A tryptophan in the C-terminal tail of the target, a DUF3152 domain-containing protein from Bifidobacterium, marked one end of the binding site. The starting design, a 77-residue minibinder, laid its first helix against that ring, ran a long loop across the surface and paired a strand with the target's own strands. All the structures and outcomes here were computed from predicted interfaces, and none was measured.

Target sequence: MSTKGSVGDTGEFGRTVYATLNDSRGWPRAGLTFVESGSSKCDMTYILAAAEYMKSFSSLCSSQYSCRVGNQVIINYDRWREPTDSWLKGGGNLANYRTMVINHETGHRLDHRDNETVCQQAGEPAPLMQQQSISLRGCTINEWPLDSELWARW

Starting design: MLTEEEKLEHILRFYRILLELKKYPNNGEDDEDAYPDGIKVKVVINVTDEDVHKATKAIVKALGLRITVEYKPLKSQ

Predicted structure:
């Protein structure tokens, strides 16, 4: 398994993770703030991993996609470098794809289970937790949690 | 404007987030960091003790202080 050397410059990864997690359009709407731990004591670890090592984190992880296992949010390096065809055909780009993947896998860490969600009508934004890397199923791309996906509001 | 049912659902799902975060902590006590280049993140939950207390009261009220019923879950109360 490699989180260094075989995945290139991890500085951009770290900056992108923090920028995504604390964007006001994202999970902070659920009443959360994400801060750097400064140590291995943390609530989640974001890992950029070469595709061939994805299954080493869990047999349920695919070498094609990103994954969440326990407190680990594992971003597949192939997806980090290249959006899927589904996302590109929906008009997306690399920047918002990275946002979607980070937010989606973070959602799993926040007890958004894989519910096979989809938009209610064609042309509406996909729920963040839809498997948008695989298929949009008539929805438009979406990299932020919908109001219906925000479970806490005080 | 959220309905009372929507407020209850949001409160219950918030507690699910808290439980999930506790389920897989990385406490750092063993010092072996298998992924030293991984990005380590803490989640700060932006609620007060008063908010939690208020949420607990809303749950108890919505459930009618009943956990069991003769033949149906809480909604048949």
């Amino acid at each position: 398994m490699s989180t260094k050397g075989s995945v290139g410059d991890t500085g951009e990864f770290g900056r992108t993770v923090y920028a995504t997690l604390n964007d006001s359009r994202g999970w902070p709407r659920a009443g959360l703030t994400f801060v750097e731990s400064g140590s291995s004591k943390c609530d989640m670890t974001y890992i950029l991993a070469a595709a061939e090592y994805m299954k080493s984190f869990s047999s349920l992880c695919s070498s094609q996609y990103s994954c969440r296992v326990g407190n680990q949010v594992i971003i597949n390096y192939d997806r980090w470098r290249e959006p899927t065809d589904s996302w590109l055909k929906g008009g997306g780009n690399l920047a918002n794809y990275r946002t979607m993947v980070i937010n989606h896998e973070t959602g799993h860490r926040l007890d958004h289970r894989d519910n096979e969600t989809v938009c209610q009508q064609a042309g509406e934004p996909a729920p963040l937790m839809q498997q948008q890397s695989i298929s949009l199923r008539g929805c438009t791309i979406n990299e932020w949690p919908l109001d219906s996906e925000l479970w806490a509001r005080w | 404007m959220l309905t009372e049912e929507e407020k209850l659902e949001h409160i219950l799902r918030f507690y699910r987030i808290l439980l999930e975060l506790k389920k897989y902590p990385n406490n750092g006590e063993d010092d072996e960091d298998a992924y030293p280049d991984g990005i380590k993140v803490k989640v700060v939950i932006n609620v007060t003790d008063e908010d939690v207390h208020k949420a607990t009261k809303a749950i108890v009220k919505a459930l009618g202080l009943r956990i069991t019923v003769e033949y149906k879950p809480l909604k048949s109360q």

## Variant 1: D31E/K40R

Binder D31, in the loop, had no consistent partner, while K40, in the strand, made backbone hydrogen bonds to target Y18 and S37 and lay against C42 and T45. With D31E/K40R, the predicted complex seemed more tightly bound, and both changes were carried forward. E31 hydrogen-bonded to target T45 and Q72, and R40 added packing against target S39 and S40. Longer reach probably helped, though this variant could not apportion the credit.

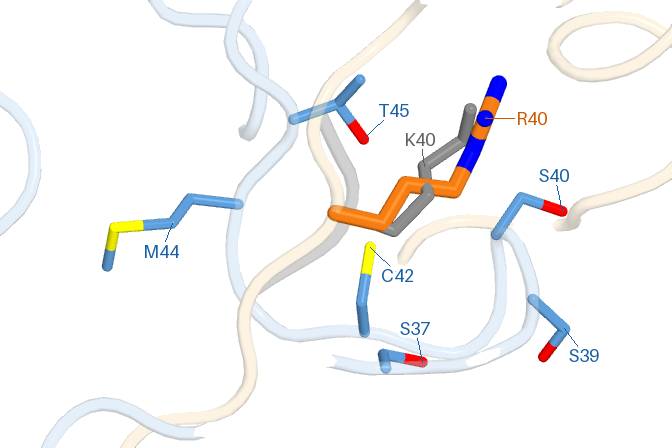
K40R among target S37, S39, S40, C42 and T45, with the old side chain gray, the new one orange and the target's residues blue. These views use one predicted model apiece and draw its polar contacts as dashes; only those that persist from model to model count as bonds in the text.

## Variant 2: P36L

P36L replaced a binder loop proline that rested on target S2. Relative to the best design so far, predicted affinity fell sharply, and the binder could not be placed reliably. Proline restricts the backbone, so it may have been holding the loop in shape ahead of the strand.

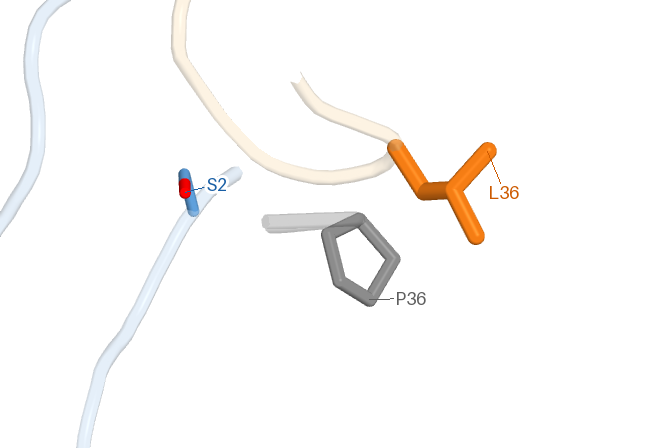
P36L beside target S2.

## Variant 3: E20D/I45A

In the binder helix, E20 formed a salt bridge with target R68; in the strand, I45 leaned on target L32. The modelled interaction of E20D/I45A lost much of its strength, leaving no dependable structure. Aspartate may fall short of the arginine, and alanine removes hydrophobic surface, so either change could have been responsible.

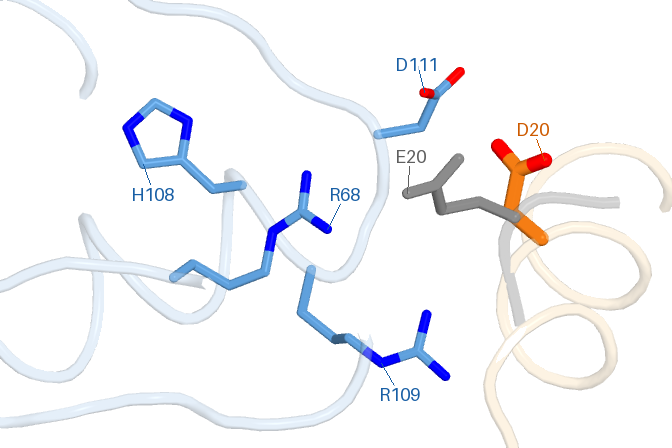
E20D with target R68, H108, R109 and D111.

## Variant 4: H10D/Y24E

Binder H10, in the helix, grazed target L150 and W151, while Y24, in the loop, lay across target R68, G70 and N71. With H10D/Y24E, the computed complex seemed far more loosely bound, and its arrangement was uncertain. Both changes traded a ring for a carboxylate. I would suspect the lost tyrosine packing, but the two were not separated.

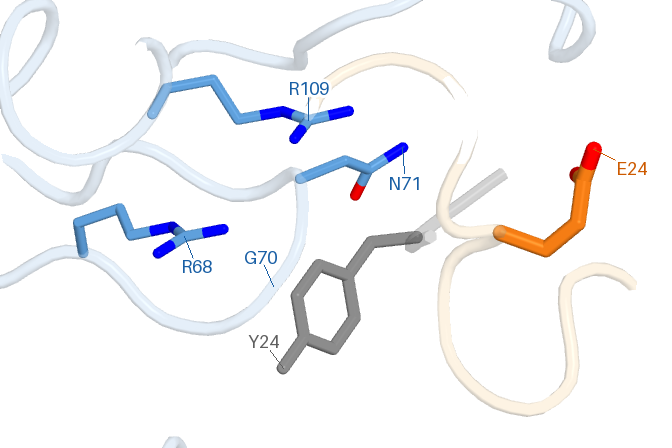
Y24E with target R68, G70, N71 and R109.

## Variant 5: A34E

A34E put an acid where the binder loop just brushed target S2. Predicted affinity was lower than for the best design so far. E34 found no lasting partner, and binder E31 let go of target T45 and Q72. Another negative charge may have shifted this already acidic loop.

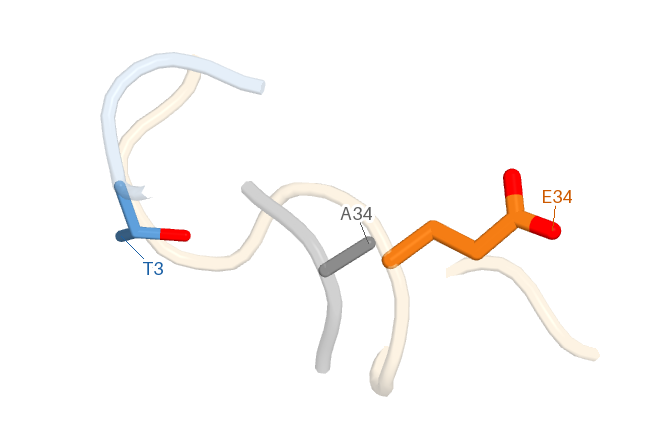
A34E near target T3.

## Variant 6: N26S/R40L

Binder N26, in the loop, hydrogen-bonded to the backbone of target S40, and binder R40 lay along target S39, S40, C42 and T45. The N26S/R40L interaction was predicted to lose strength. S26 kept that bond and added a backbone pairing with target C42, but L40 no longer covered S39 or S40. Leucine may suit this polar patch poorly, although the serine could have contributed.

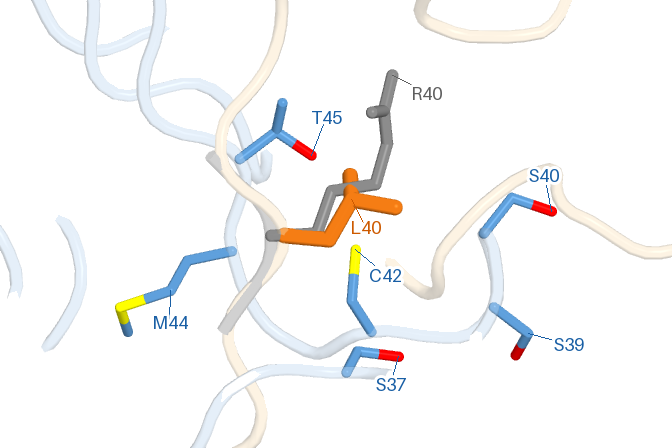
R40L with target S37, S39, S40, C42 and T45.

## Variant 7: R40T

Here the binder arginine spanning target S39, S40, C42 and T45 changed alone. With R40T, the modelled complex seemed more loosely bound. Threonine kept the backbone bonds and hydrogen-bonded to the main chain of target S39, but packed only against C42. That suggested the arginine's reach was worth more than the new bond.

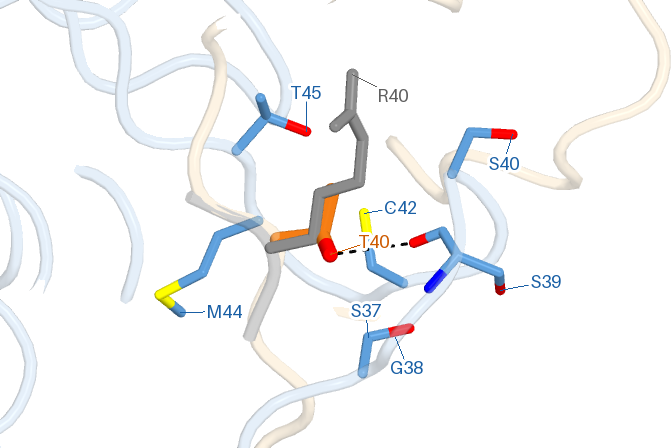
R40T with target S37, S39, S40, C42 and T45.

## Variant 8: F14M/R40N

F14M/R40N replaced the same arginine along with a binder helix phenylalanine that skimmed target W151. Expected affinity dropped below that of the best design so far. N40 hydrogen-bonded to target T45 and the S39 backbone but lost S40, and binder I17 came off target W151. A short polar residue again appeared not to substitute for arginine, though the methionine's share was unknown.

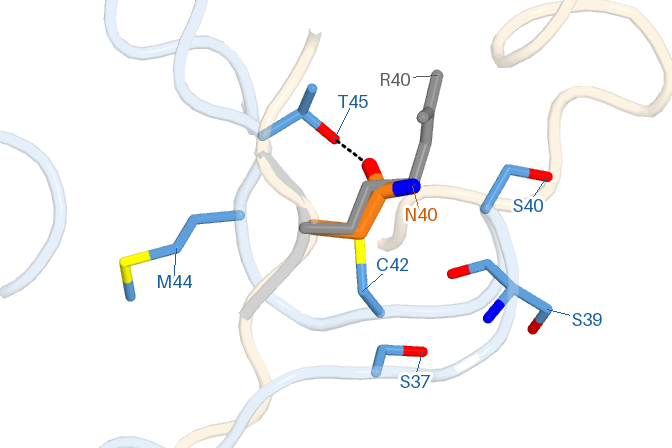
R40N among target S37, S39, S40, C42 and T45.

## Variant 9: V44S

Binder V44 paired its backbone with target T33 and set its side chain against T33 and V35. The computed interaction of V44S weakened greatly, with no trustworthy placement of the binder. Valine's branched, nonpolar side chain favors strands, so serine probably cost both packing and support for the backbone pairing.

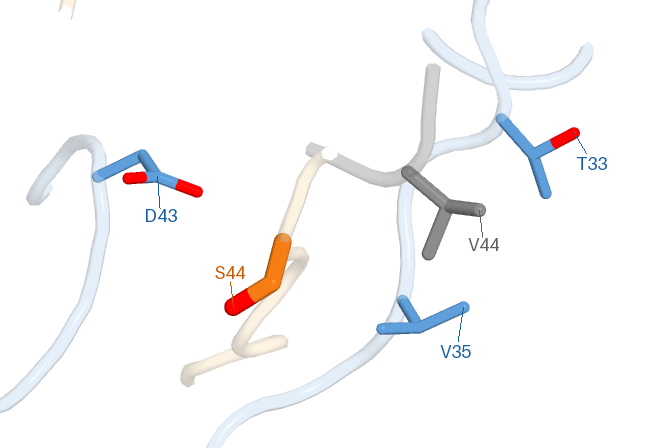
V44S, overlaid on the earlier design's pose, with target T33, V35 and D43.

## Variant 10: L21Y

Binder L21, in the helix, met target R109 through a backbone hydrogen bond. With L21Y, the predicted complex seemed much more loosely bound and had no well-defined geometry. That backbone contact alone did not explain the result; perhaps the larger ring could not fit where the helix approached the target.

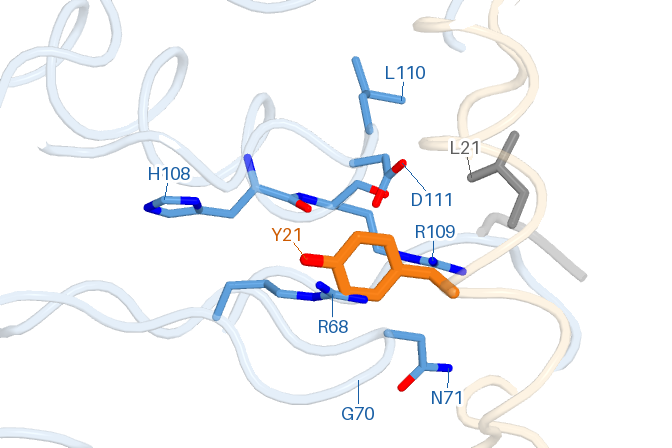
L21Y, overlaid on the earlier design's pose, with target R68, N71, R109 and L110.

## Variant 11: F14D/V47A

F14D/V47A altered binder F14, in glancing contact with target W151, and V47, a strand residue with no regular target partner. Predicted affinity was greatly lowered, and no reliable complex emerged. With so little direct contact at stake, losing these hydrophobic side chains may instead have disturbed the binder's own fold.

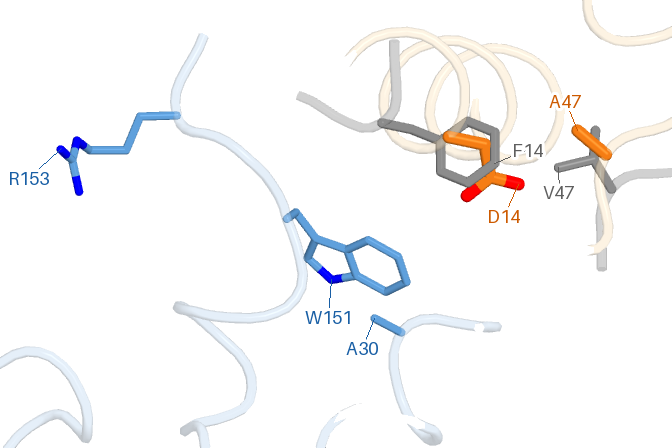
F14D/V47A with target A30, W151 and R153.

## Variant 12: Y24W

Binder Y24 covered target R68, G70 and N71, with a backbone hydrogen bond to R109. The modelled interaction of Y24W roughly kept the strength of the best design so far, and the change was not adopted. Tryptophan retained all those partners but R68, suggesting that another flat ring could serve here without its extra size adding anything.

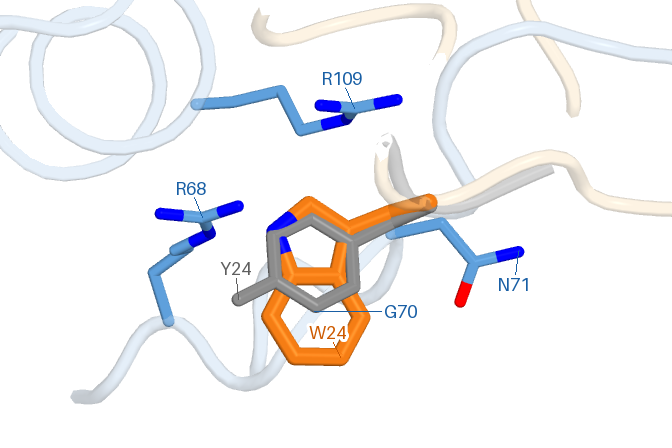
Y24W with target R68, G70, N71 and R109.

## Variant 13: E20N

Binder E20 bridged to target R68 while sitting close to the like-charged target D111. With E20N, the computed complex seemed far more loosely bound, and the binder's position was unresolved. Any relief of repulsion was apparently outweighed by the loss of charge and reach. Together with E20D/I45A, this pointed to a need for glutamate's full length.

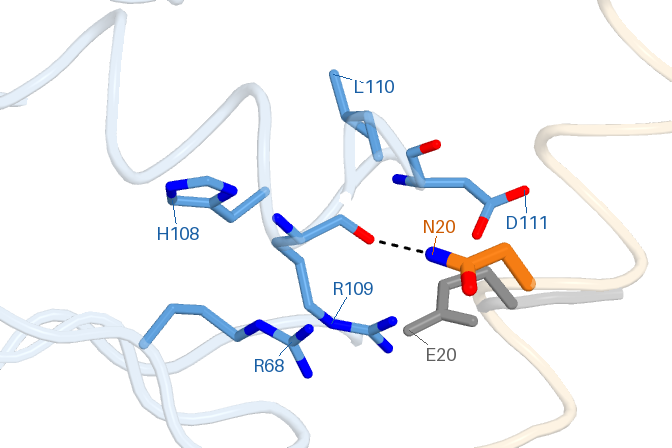
E20N with target R68, R109, L110 and D111.

## Variant 14: I11V/I17W

I11V/I17W changed the binder helix at I11, by then clear of the target, and I17, which sat on target L110 and W151. Predicted affinity was lowered. W17 kept those partners and reached target A30 and L32 too, but binder G28 and E31 lost loop contacts. The bulky ring may have nudged the binder out of position, though an effect of the valine could not be excluded.

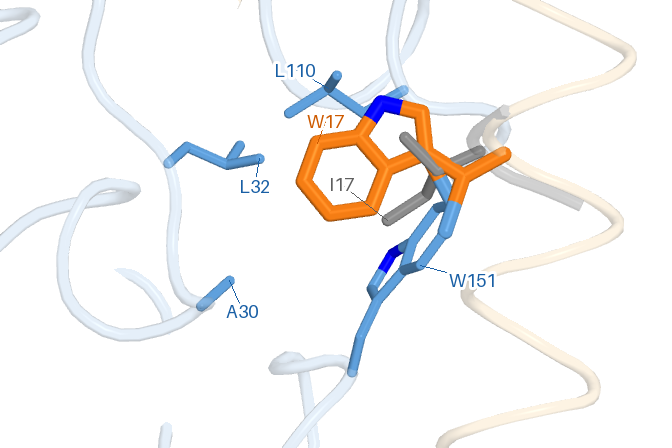
I17W with target A30, L32, L110 and W151.

## Variant 15: G38F

Binder G38, just before the strand, lightly touched target T45 and Y46. The G38F interaction lost strength in the prediction. The ring settled against target T45 and I47, and binder P36 and D37 found new contacts, while binder E31 and E32 lost hydrogen bonds. Giving up glycine's flexibility probably rearranged the loop at a net cost.

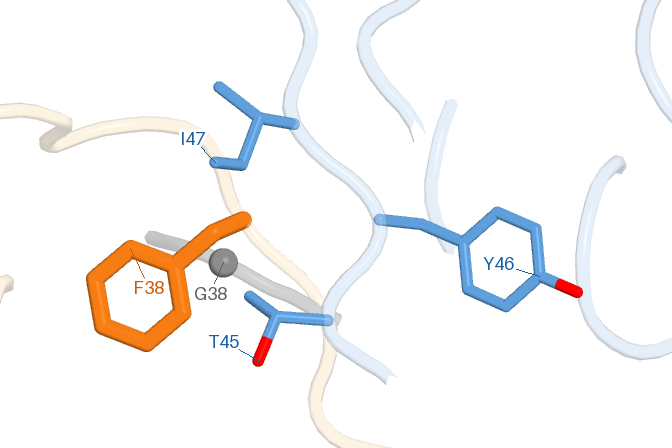
G38F with target T45, Y46 and I47.

## Variant 16: F14M/I45K

Binder F14 lay at the edge of target W151, and binder I45 rested on target L32. With F14M/I45K, the modelled complex seemed more loosely bound. M14 made fuller contact with W151, whereas K45 only grazed target G31 and L32. A charge beside that leucine was a plausible cause, but F14M was never tested alone.

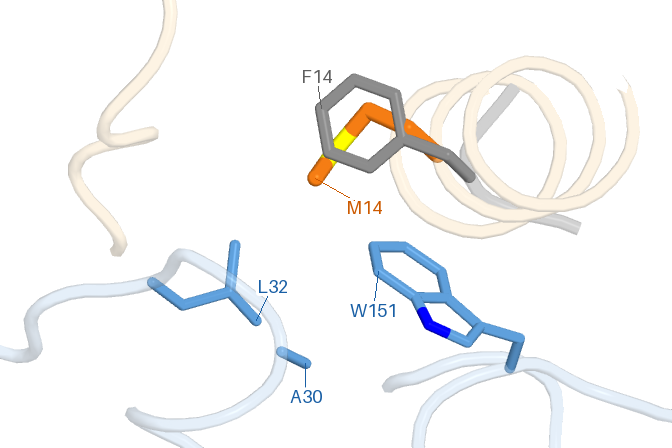
F14M with target A30, L32 and W151.

## Variant 17: Y35D

Y35D removed a binder loop ring that nestled against target K4, I47 and F57. Relative to the best design so far, computed affinity was lowered. D35 formed a salt bridge with K4 but left I47 and F57. The ion pair apparently did not repay the lost hydrophobic packing.

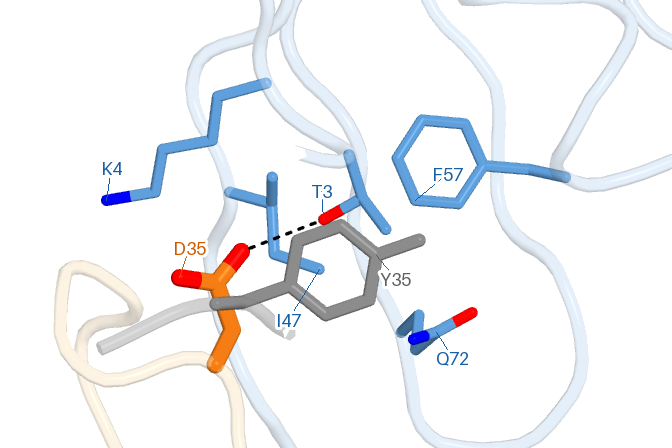
Y35D with target K4, I47 and F57.

## Variant 18: K42V

Binder K42, in the strand, paired its backbone with target V35 and lay against target S37 and C42. The predicted interaction of K42V gained a great deal of strength, making it the best design so far. V42 kept the pairing and the S37 contact, and binder N26 regained a backbone bond to target C42.

The contacts hardly explained so large a gain; valine may have steadied the strand in its pairing conformation. Binder E31 lost its bond to target T45 here too, so that loss alone was unlikely to explain the earlier setbacks.

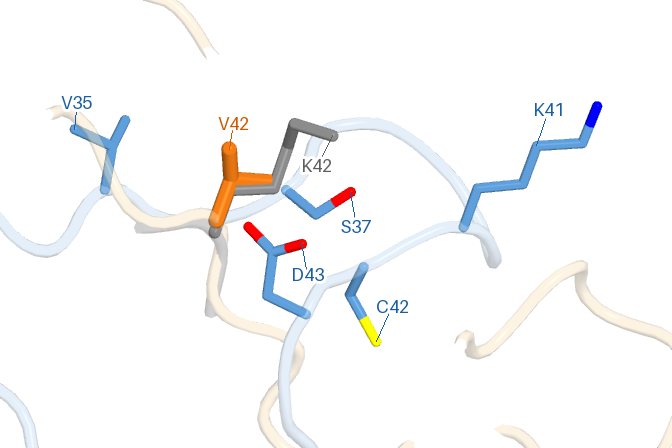
K42V with target V35, S37, K41, C42 and D43.

## Variant 19: E9R

In the design now carrying K42V, helix residue E9 rested on target A152. With E9R, the modelled complex seemed about as tightly bound, and glutamate stayed. R9 lay on target W151, and binder R16 gained a hydrogen bond to the backbone of target R153. This edge of the interface appeared to tolerate either charge.

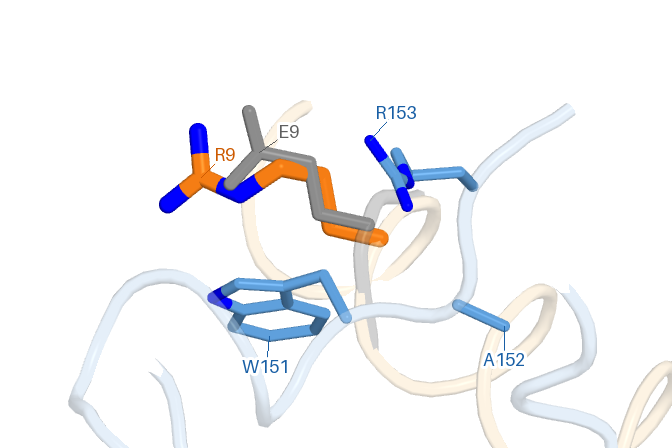
E9R with target W151, A152 and R153.

## What this target favors

The best design overall was D31E/K40R/K42V, predicted to bind far better than the starting design.

Final design: MLTEEEKLEHILRFYRILLELKKYPNNGEDEEDAYPDGIRVVVVINVTDEDVHKATKAIVKALGLRITVEYKPLKSQ

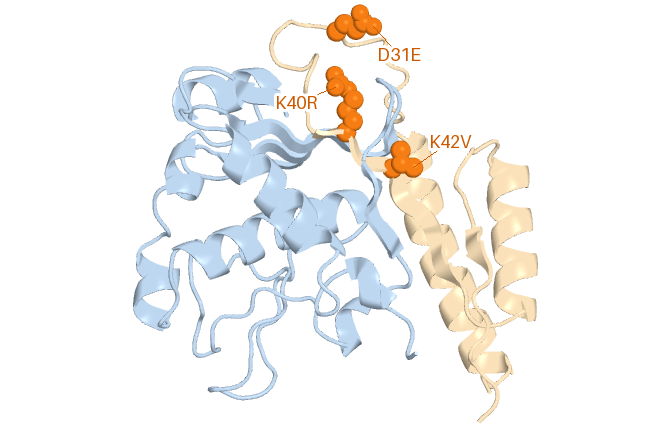
The whole final complex, with the target pale blue, the binder pale orange and the side chains changed by D31E/K40R/K42V as orange spheres.

The predictions favored a binder strand paired by its backbone with the target's strands. Binder I39 and V41, never varied, sat in the hydrophobic surface around target F13, Y18, L21 and F34. Valine was preferred at binder positions 42 and 44, and arginine over shorter residues at 40. E31 ended without a steady contact, so its own value remained uncertain.

In the binder helix, the predictions favored glutamate at 20, bridging to target R68 and R109, leucine at 21, and probably a moderately sized hydrophobic residue at 17. In the loop they favored aromatic rings at 24 and 35, proline at 36 and glycine at 38. They argued against extra acids in that loop, bulky rings at 21 or 38, and serine at 44. New contacts often came with weaker predicted binding, while the largest predicted gain came from a small side chain well suited to a strand.